# Fitting a nanobody to a bacterial thioesterase domain

This site on a bacterial thioesterase domain-containing protein posed a problem of mixed chemistry. Its helices offered greasy side chains, while the neighboring strands and loops presented backbone groups, prolines and acids. A nanobody had to cover the oily parts without stranding polar groups away from water.

Target sequence: MPEGWLHAMGITITHATQDEVRAEMTVGPEHLQGYGIVHGGVHCGLIESLASIGAALYALPRGQSVVGLENNTSFIRAVRAGAKLHAVSTPITRGKRTQVWEARVLDDEEKLVATGRVRLLCLEQDQEIAGEQVTGPLYRS

Starting nanobody: QLQLVESGGGLVQAGGSMRLSCAASRNIGYLPVGWHRQAPGKQRELVAKIIGDHINYADSVKGRFTISRDNTKNTVYLQMNSLKVEDTAVYYCAAWNPLIGRDYWGQGTQVTVSS

Modelled complex:
Amino acid sequence: MPEGWLHAMGITITHATQDEVRAEMTVGPEHLQGYGIVHGGVHCGLIESLASIGAALYALPRGQSVVGLENNTSFIRAVRAGAKLHAVSTPITRGKRTQVWEARVLDDEEKLVATGRVRLLCLEQDQEIAGEQVTGPLYRS
Amino acid sequence: QLQLVESGGGLVQAGGSMRLSCAASRNIGYLPVGWHRQAPGKQRELVAKIIGDHINYADSVKGRFTISRDNTKNTVYLQMNSLKVEDTAVYYCAAWNPLIGRDYWGQGTQVTVSS
Repeated sequence: MPEGWLHAMGITITHATQDEVRAEMTVGPEHLQGYGIVHGGVHCGLIESLASIGAALYALPRGQSVVGLENNTSFIRAVRAGAKLHAVSTPITRGKRTQVWEARVLDDEEKLVATGRVRLLCLEQDQEIAGEQVTGPLYRS
Repeated sequence: QLQLVESGGGLVQAGGSMRLSCAASRNIGYLPVGWHRQAPGKQRELVAKIIGDHINYADSVKGRFTISRDNTKNTVYLQMNSLKVEDTAVYYCAAWNPLIGRDYWGQGTQVTVSS
């Protein structure tokens, strides 16, 4: 089975804690839309992934998992192939039922390319997602 | 596909020490990782886990075992000190990607503690 969206898009997670997640990528042809700039969906997916990783790292030690509910991303600056992007996500709120994380995507001149917020639902380990119980090897003691 | 390979197991006398290694085929620094063990005739049990900055141990190994991570080598370690005969088991490295609900397991490495 696929290694997931991050691997398919060539995104490398460079730092990940419950307080901050960082990633980078180099823009290639597969990221572009028809005018030769990065497709906004790439930014949305990058932001979603960082927020989800951070939220999961907070939730998992507390007996919970997370799923995304809403992604609100603004596209600020067009980017072309060859550009190097880096992104940072940090929490806004980490509640028992929901978390909200913000993220920024920057180019190698530190100019803002995209920014967004992701709201995530926190589920207890014994709850189901789409008919599947939320479990994993690290929850079974 | 992500692969995990355990190494470092073997035969050791009670009271001795041993370090297990779990080498990953790619960066796993963002994934929860843990060590499990399965003794003969017993169910597999979680021994130690690391999730971001959080580390937890089973009560039976607290103070004797230490889990650690070296992201530059994509490797997770289990340092086992003050080994007891009841620590004899096959030790498995596991990683879990909660975003896609996928777990990954190594093949296991045998640890045998003799009296």

All structures and binding outcomes here were computed, not measured. Each step made replacements in the baseline, the best design so far. Numbering runs sequentially along each chain, not by an antibody scheme.

## The binding loops and the helical patch

Step 1 combined I51L and L99M. The binder's Ile51, in CDR2, had rested against target Leu57, Leu60 and Pro61, and its Leu99, in CDR3, against target Ser52 and Ile53. Predicted engagement of the target waned, and no reliable pose emerged. Both replacements stayed hydrophobic, suggesting that shape mattered, though neither could be blamed alone.

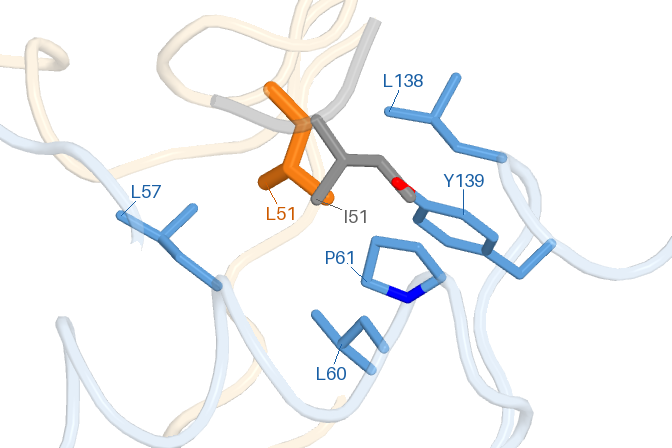
I51L near target Leu57, Leu60 and Pro61, with the old side chain gray, the new one orange and target residues blue. Each close-up shows one of several predicted models, with close polar atoms joined by dashes; the text follows the consensus of the predictions, so the two can differ.

Step 2, Y30N, replaced a CDR1 tyrosine that lay against target Ile13 and Ile53. The complex was predicted to form far less readily. Its geometry was uncertain, but a small amide probably could not cover two isoleucines as the ring had.

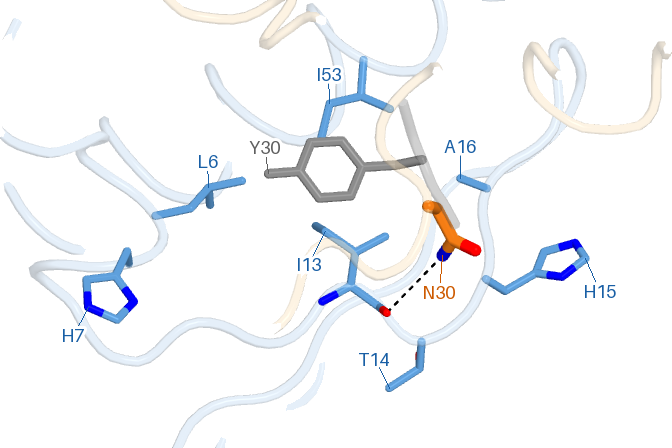
Y30N beside target Leu6, Ile13 and Ile53.

Step 3 tried L99P at the leucine touching target Ser52 and Ile53. Modeling suggested looser binding, without a dependable pose. Proline has less reach and restricts the backbone, and either could have hurt.

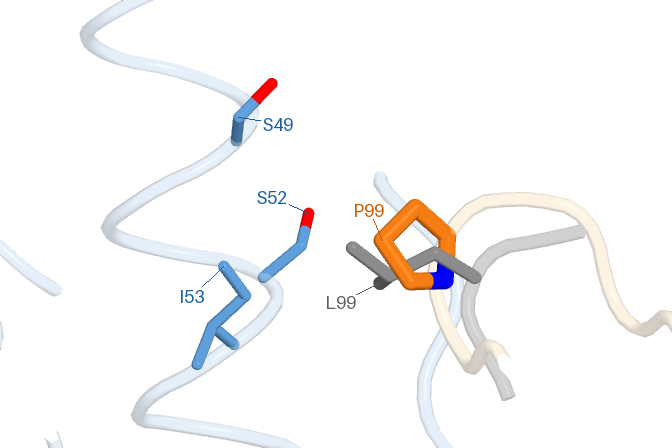
L99P near target Ser49, Ser52 and Ile53.

Step 4 changed the same leucine with L99K. Predicted binding weakened, and the nanobody's placement was unresolved. A charged tip plausibly made a poor neighbor for target Ile53.

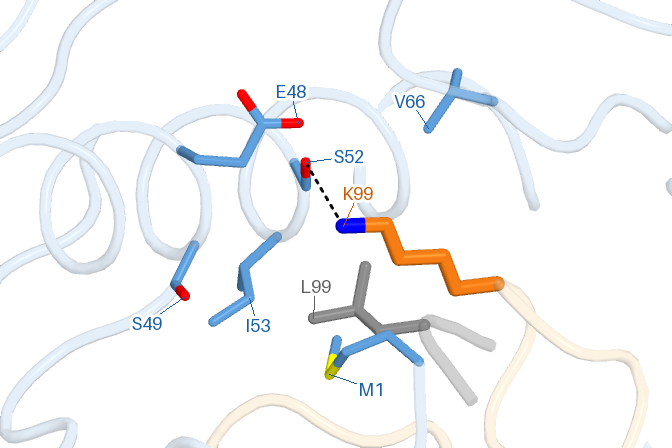
L99K with target Glu48, Ser52 and Ile53.

Step 5, Y30D, returned to the ring covering target Ile13 and Ile53. Computed engagement fell sharply, leaving no trustworthy structure. As with asparagine, the likely cost was lost hydrophobic cover, now with a charge added.

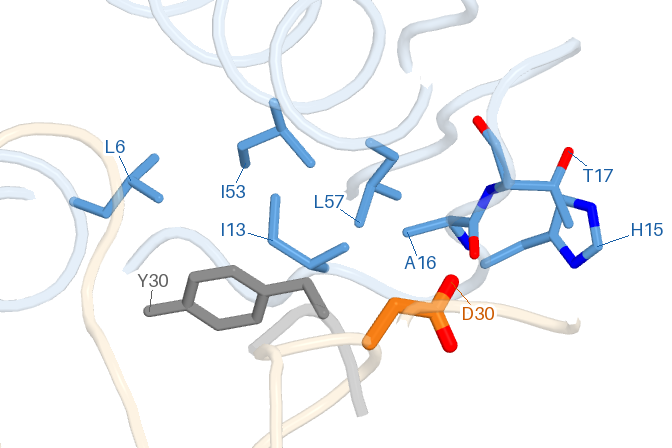
Y30D laid onto the earlier design's pose, near target Ile13 and Ile53.

Step 6 paired R26G and P32W in CDR1. The arginine had touched target Glu3 and hydrogen-bonded to His7, while the proline met target Leu138. The complex was expected to form less readily. With no credible pose, the loss of arginine's contacts could not be separated from possible crowding by tryptophan.

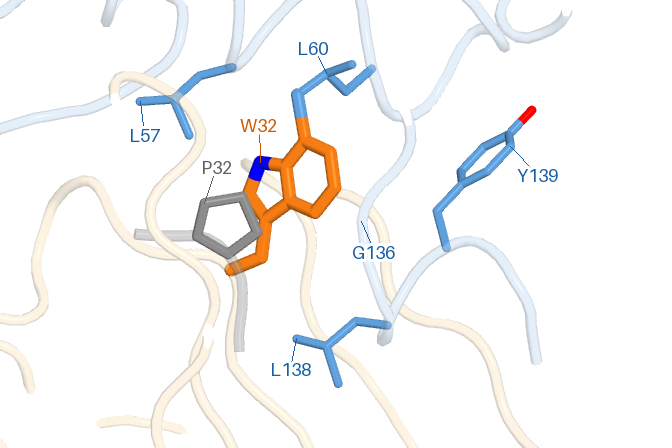
P32W near target Leu60, Leu138 and Tyr139.

Step 7, I51N, put an amide where isoleucine had met target Leu57, Leu60 and Pro61. The model suggested much looser binding and settled on no clear arrangement. Asparagine may have lacked the shape and nonpolar surface for this patch. The starting design remained the baseline.

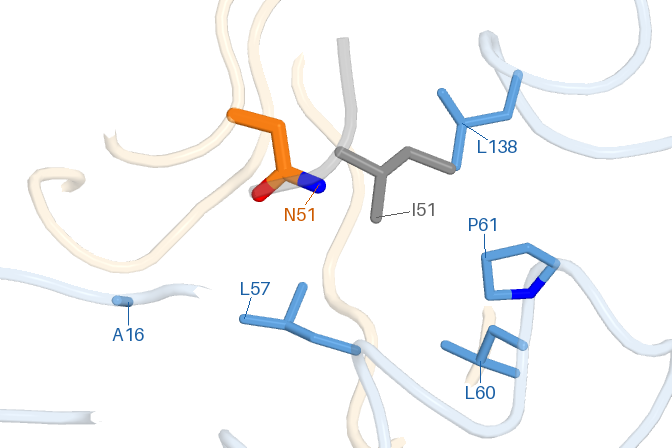
I51N beside target Leu57, Leu60 and Pro61.

## CDR3 and its CDR2 neighbor

Step 8 made P98F in CDR3, where proline had contacted target Ala56 and Leu60. Predicted binding improved greatly, and the variant became the baseline. The phenylalanine kept both contacts and reached target Ile53, probably burying more of the helical surface.

Contacts shifted elsewhere too. Target Glu3 lost a backbone hydrogen bond from binder Leu2, but gained packing from binder Ile100, a salt bridge from Arg102 and a hydrogen bond from Tyr104.

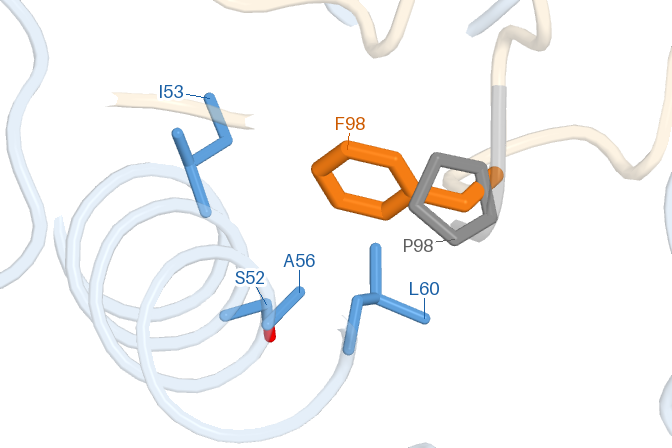
P98F against target Ile53, Ala56 and Leu60.

Step 9, A95K, changed a CDR3 alanine with no consistent target contact. Predicted engagement dropped steeply, and no pose was convincing. Contacts did not explain this, although a long, charged side chain might have disturbed the base of the loop.

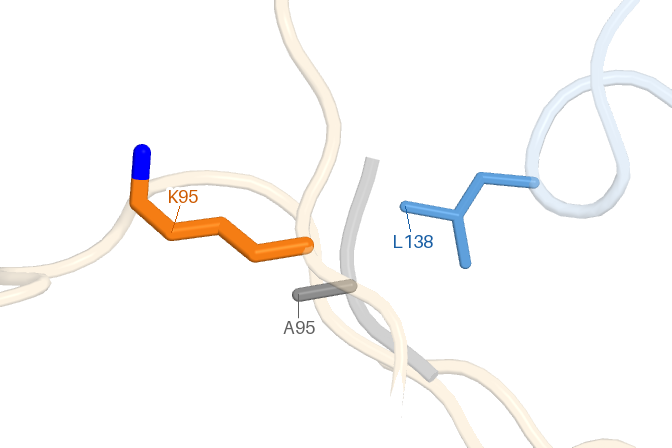
A95K near target Leu138.

Step 10 combined I51T and N97D. In this baseline, binder Ile51 touched target Leu60 and Pro61, while Asn97 in CDR3 only grazed target Glu3. The complex was predicted to form more readily, and both replacements were carried forward.

The threonine nestled against target Leu57 and Pro61 and hydrogen-bonded to Tyr139. The aspartate made no lasting contact, and target Glu3 lost its salt bridges to binder Arg26 and Arg102. Threonine branches close to the backbone, like isoleucine, and adds a hydroxyl. That may explain why it fared differently from asparagine, but the gain belonged to the pair.

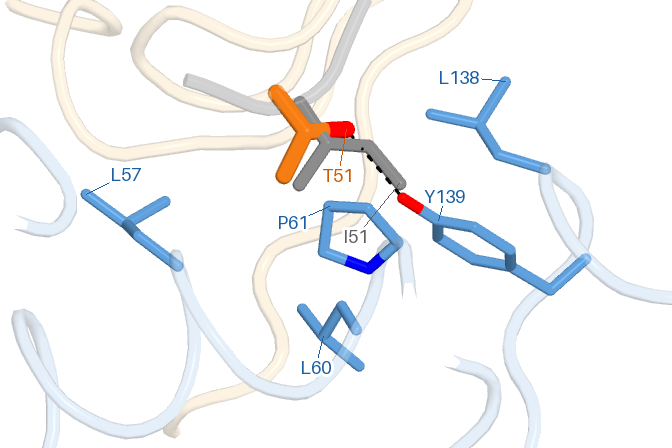
I51T among target Leu57, Pro61 and Tyr139.

## The target's C-terminal loop and strand region

Step 11, D103S, shortened a CDR3 aspartate lying against target Pro137. The modeled complex suggested looser binding. Serine kept that contact, but others disappeared, including binder Thr51 with target Leu57 and binder Ile100 with target Glu3. The aspartate may have helped position the loops.

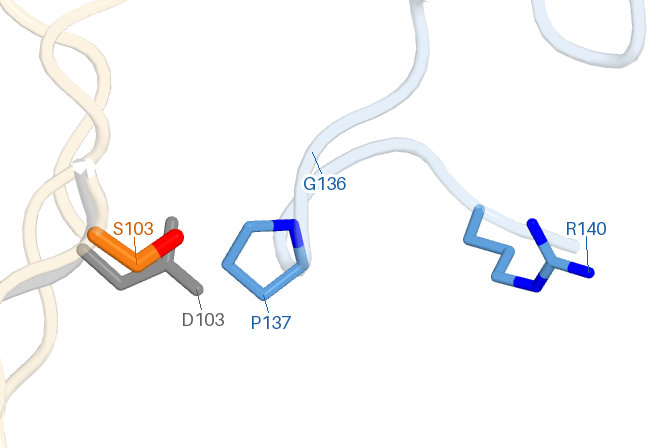
D103S near target Gly136, Pro137 and Arg140.

Step 12 joined G29E with D103E. The CDR1 glycine had only brushed target Ala16, and the aspartate sat on target Pro137. Predicted binding weakened. Yet binder Glu29 reached target His15 and hydrogen-bonded to the Ala16 backbone, while binder Glu103 added a salt bridge to target Arg140. Those gains did not explain the result; perhaps dehydrating and ordering the glutamates cost more than the contacts returned.

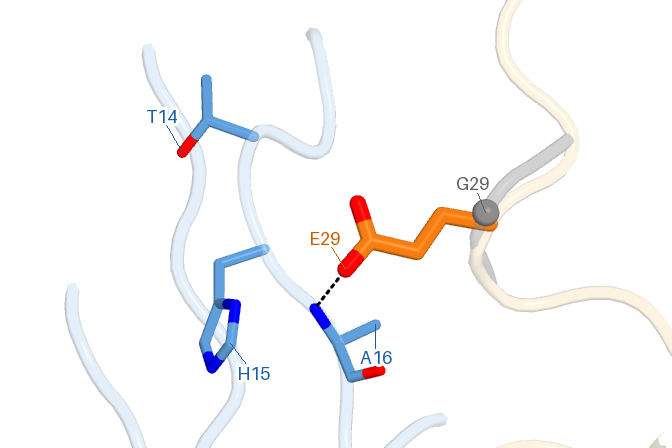
G29E alongside target Thr14, His15 and Ala16.

Step 13, G29A, added just a methyl group to that glycine near target Ala16. Computed engagement intensified, giving a new baseline. The alanine leaned on target Ile13, and binder Phe98 now reached target Leu57. The methyl likely filled a small nonpolar gap and may also have steadied CDR1.

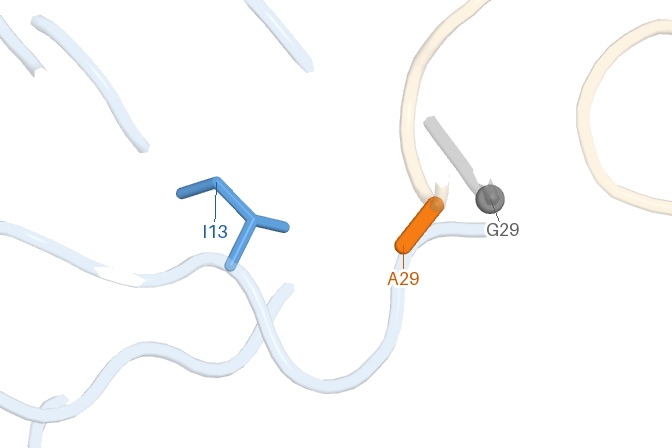
G29A beside target Ile13.

## Around the target's Leu57 and Tyr139

Step 14, T51L, replaced the threonine that touched target Leu57 and Pro61 and hydrogen-bonded to Tyr139. The modeled complex formed less readily. Leucine contacted all three and added target Leu60, but the hydrogen bond vanished and binder Phe98 lost target Leu57. Extra grease apparently could not replace a compact fit with a polar anchor.

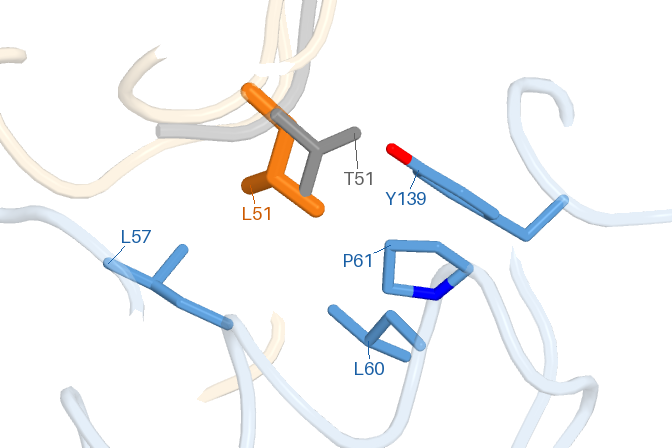
T51L among target Leu57, Leu60, Pro61 and Tyr139.

Step 15 paired T51S, at the same threonine, with D53A. That CDR2 aspartate had touched target Thr17 and sat near the like charge of target Asp19. Modeling suggested looser binding. Serine kept the hydrogen bond to target Tyr139 but lost threonine's packing, while alanine retained target Thr17 and gained a backbone hydrogen bond to Gln18. Losing threonine's methyl may have outweighed any relief from repulsion, though neither replacement was tested alone.

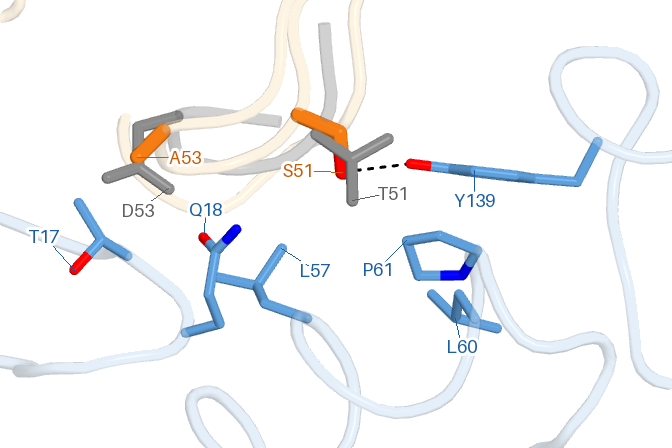
T51S and D53A with target Thr17, Gln18, Leu57 and Tyr139.

Step 16, F98Y, added a hydroxyl to the ring spanning target Ile53, Ala56, Leu57 and Leu60. Predicted binding held about steady, and the baseline kept phenylalanine. Tyrosine retained only target Ala56 and Leu60. New contacts from binder Asn27 to target Ile13 and binder Arg102 to target Met1 may have compensated.

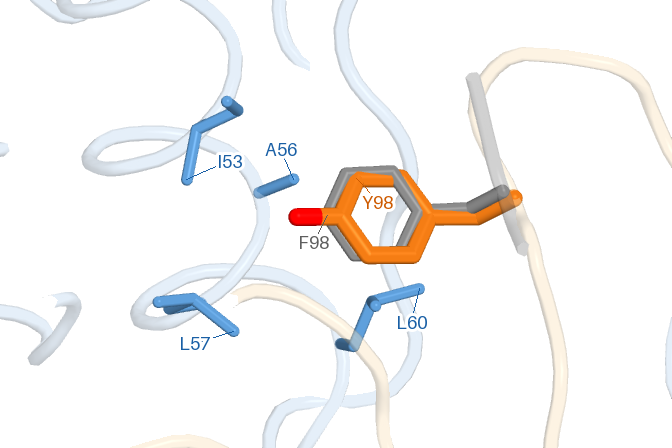
F98Y near target Ile53, Ala56, Leu57 and Leu60.

Step 17 combined A29V and W96Y. The alanine had touched target Ile13, and the CDR3 tryptophan had stretched from target Leu60 to Thr135, Gly136, Pro137 and Tyr139. Predicted engagement persisted essentially unchanged, and neither replacement was kept. Valine added target His15, whereas tyrosine met only target Gly136 and Leu138. A gain may have offset a loss, or both may have been neutral.

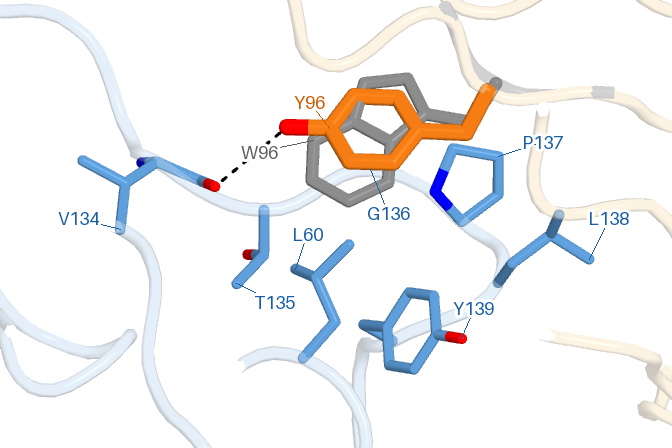
W96Y beside target Leu60, Gly136, Pro137, Leu138 and Tyr139.

Step 18, G52K, changed a CDR2 glycine that skimmed target Ala16, Thr17 and Leu57. The complex was predicted to form far less readily, with no well-defined pose. There was probably too little room for lysine.

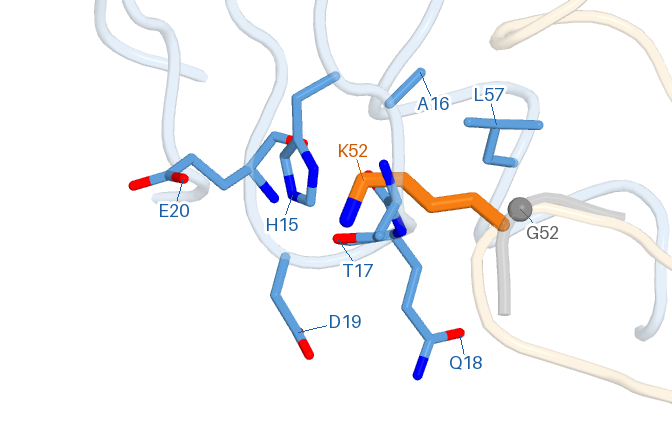
G52K laid onto the earlier design's pose, near target Ala16, Thr17 and Leu57.

## The whole interface

The best design came from step 13 and carried G29A, I51T, N97D and P98F. It was predicted to bind far better than the starting nanobody, with a confidently modeled interface.

Final nanobody: QLQLVESGGGLVQAGGSMRLSCAASRNIAYLPVGWHRQAPGKQRELVAKITGDHINYADSVKGRFTISRDNTKNTVYLQMNSLKVEDTAVYYCAAWDFLIGRDYWGQGTQVTVSS

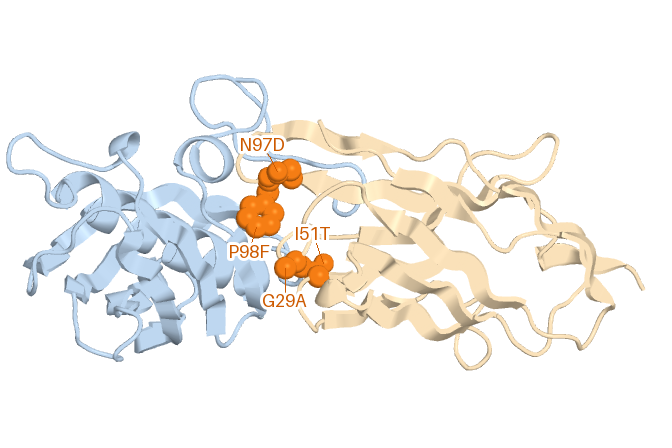
The final complex, with the target pale blue, the binder pale orange and side chains that differ from the start as orange spheres.

The predictions favored broad hydrophobic cover of the target's helical patch and nearby Ile13. On the binder, that meant an aromatic ring at 98, tyrosine at 30, leucine at 99 and a small nonpolar side chain at 29. Position 51 did best with threonine, which combined compact packing with a hydrogen bond to target Tyr139. Binder Trp96 and Asp103 lay against the C-terminal loop, although tyrosine at 96 was tolerated alongside valine at 29.

The models argued against small polar residues at binder position 30, asparagine or leucine at 51, proline at 99, serine at 103, and lysine at 52, 95 or 99. Additional contacts, even a salt bridge, did not guarantee better predicted binding. The clearest gains came from extending nonpolar side chains onto nearby hydrophobic surface.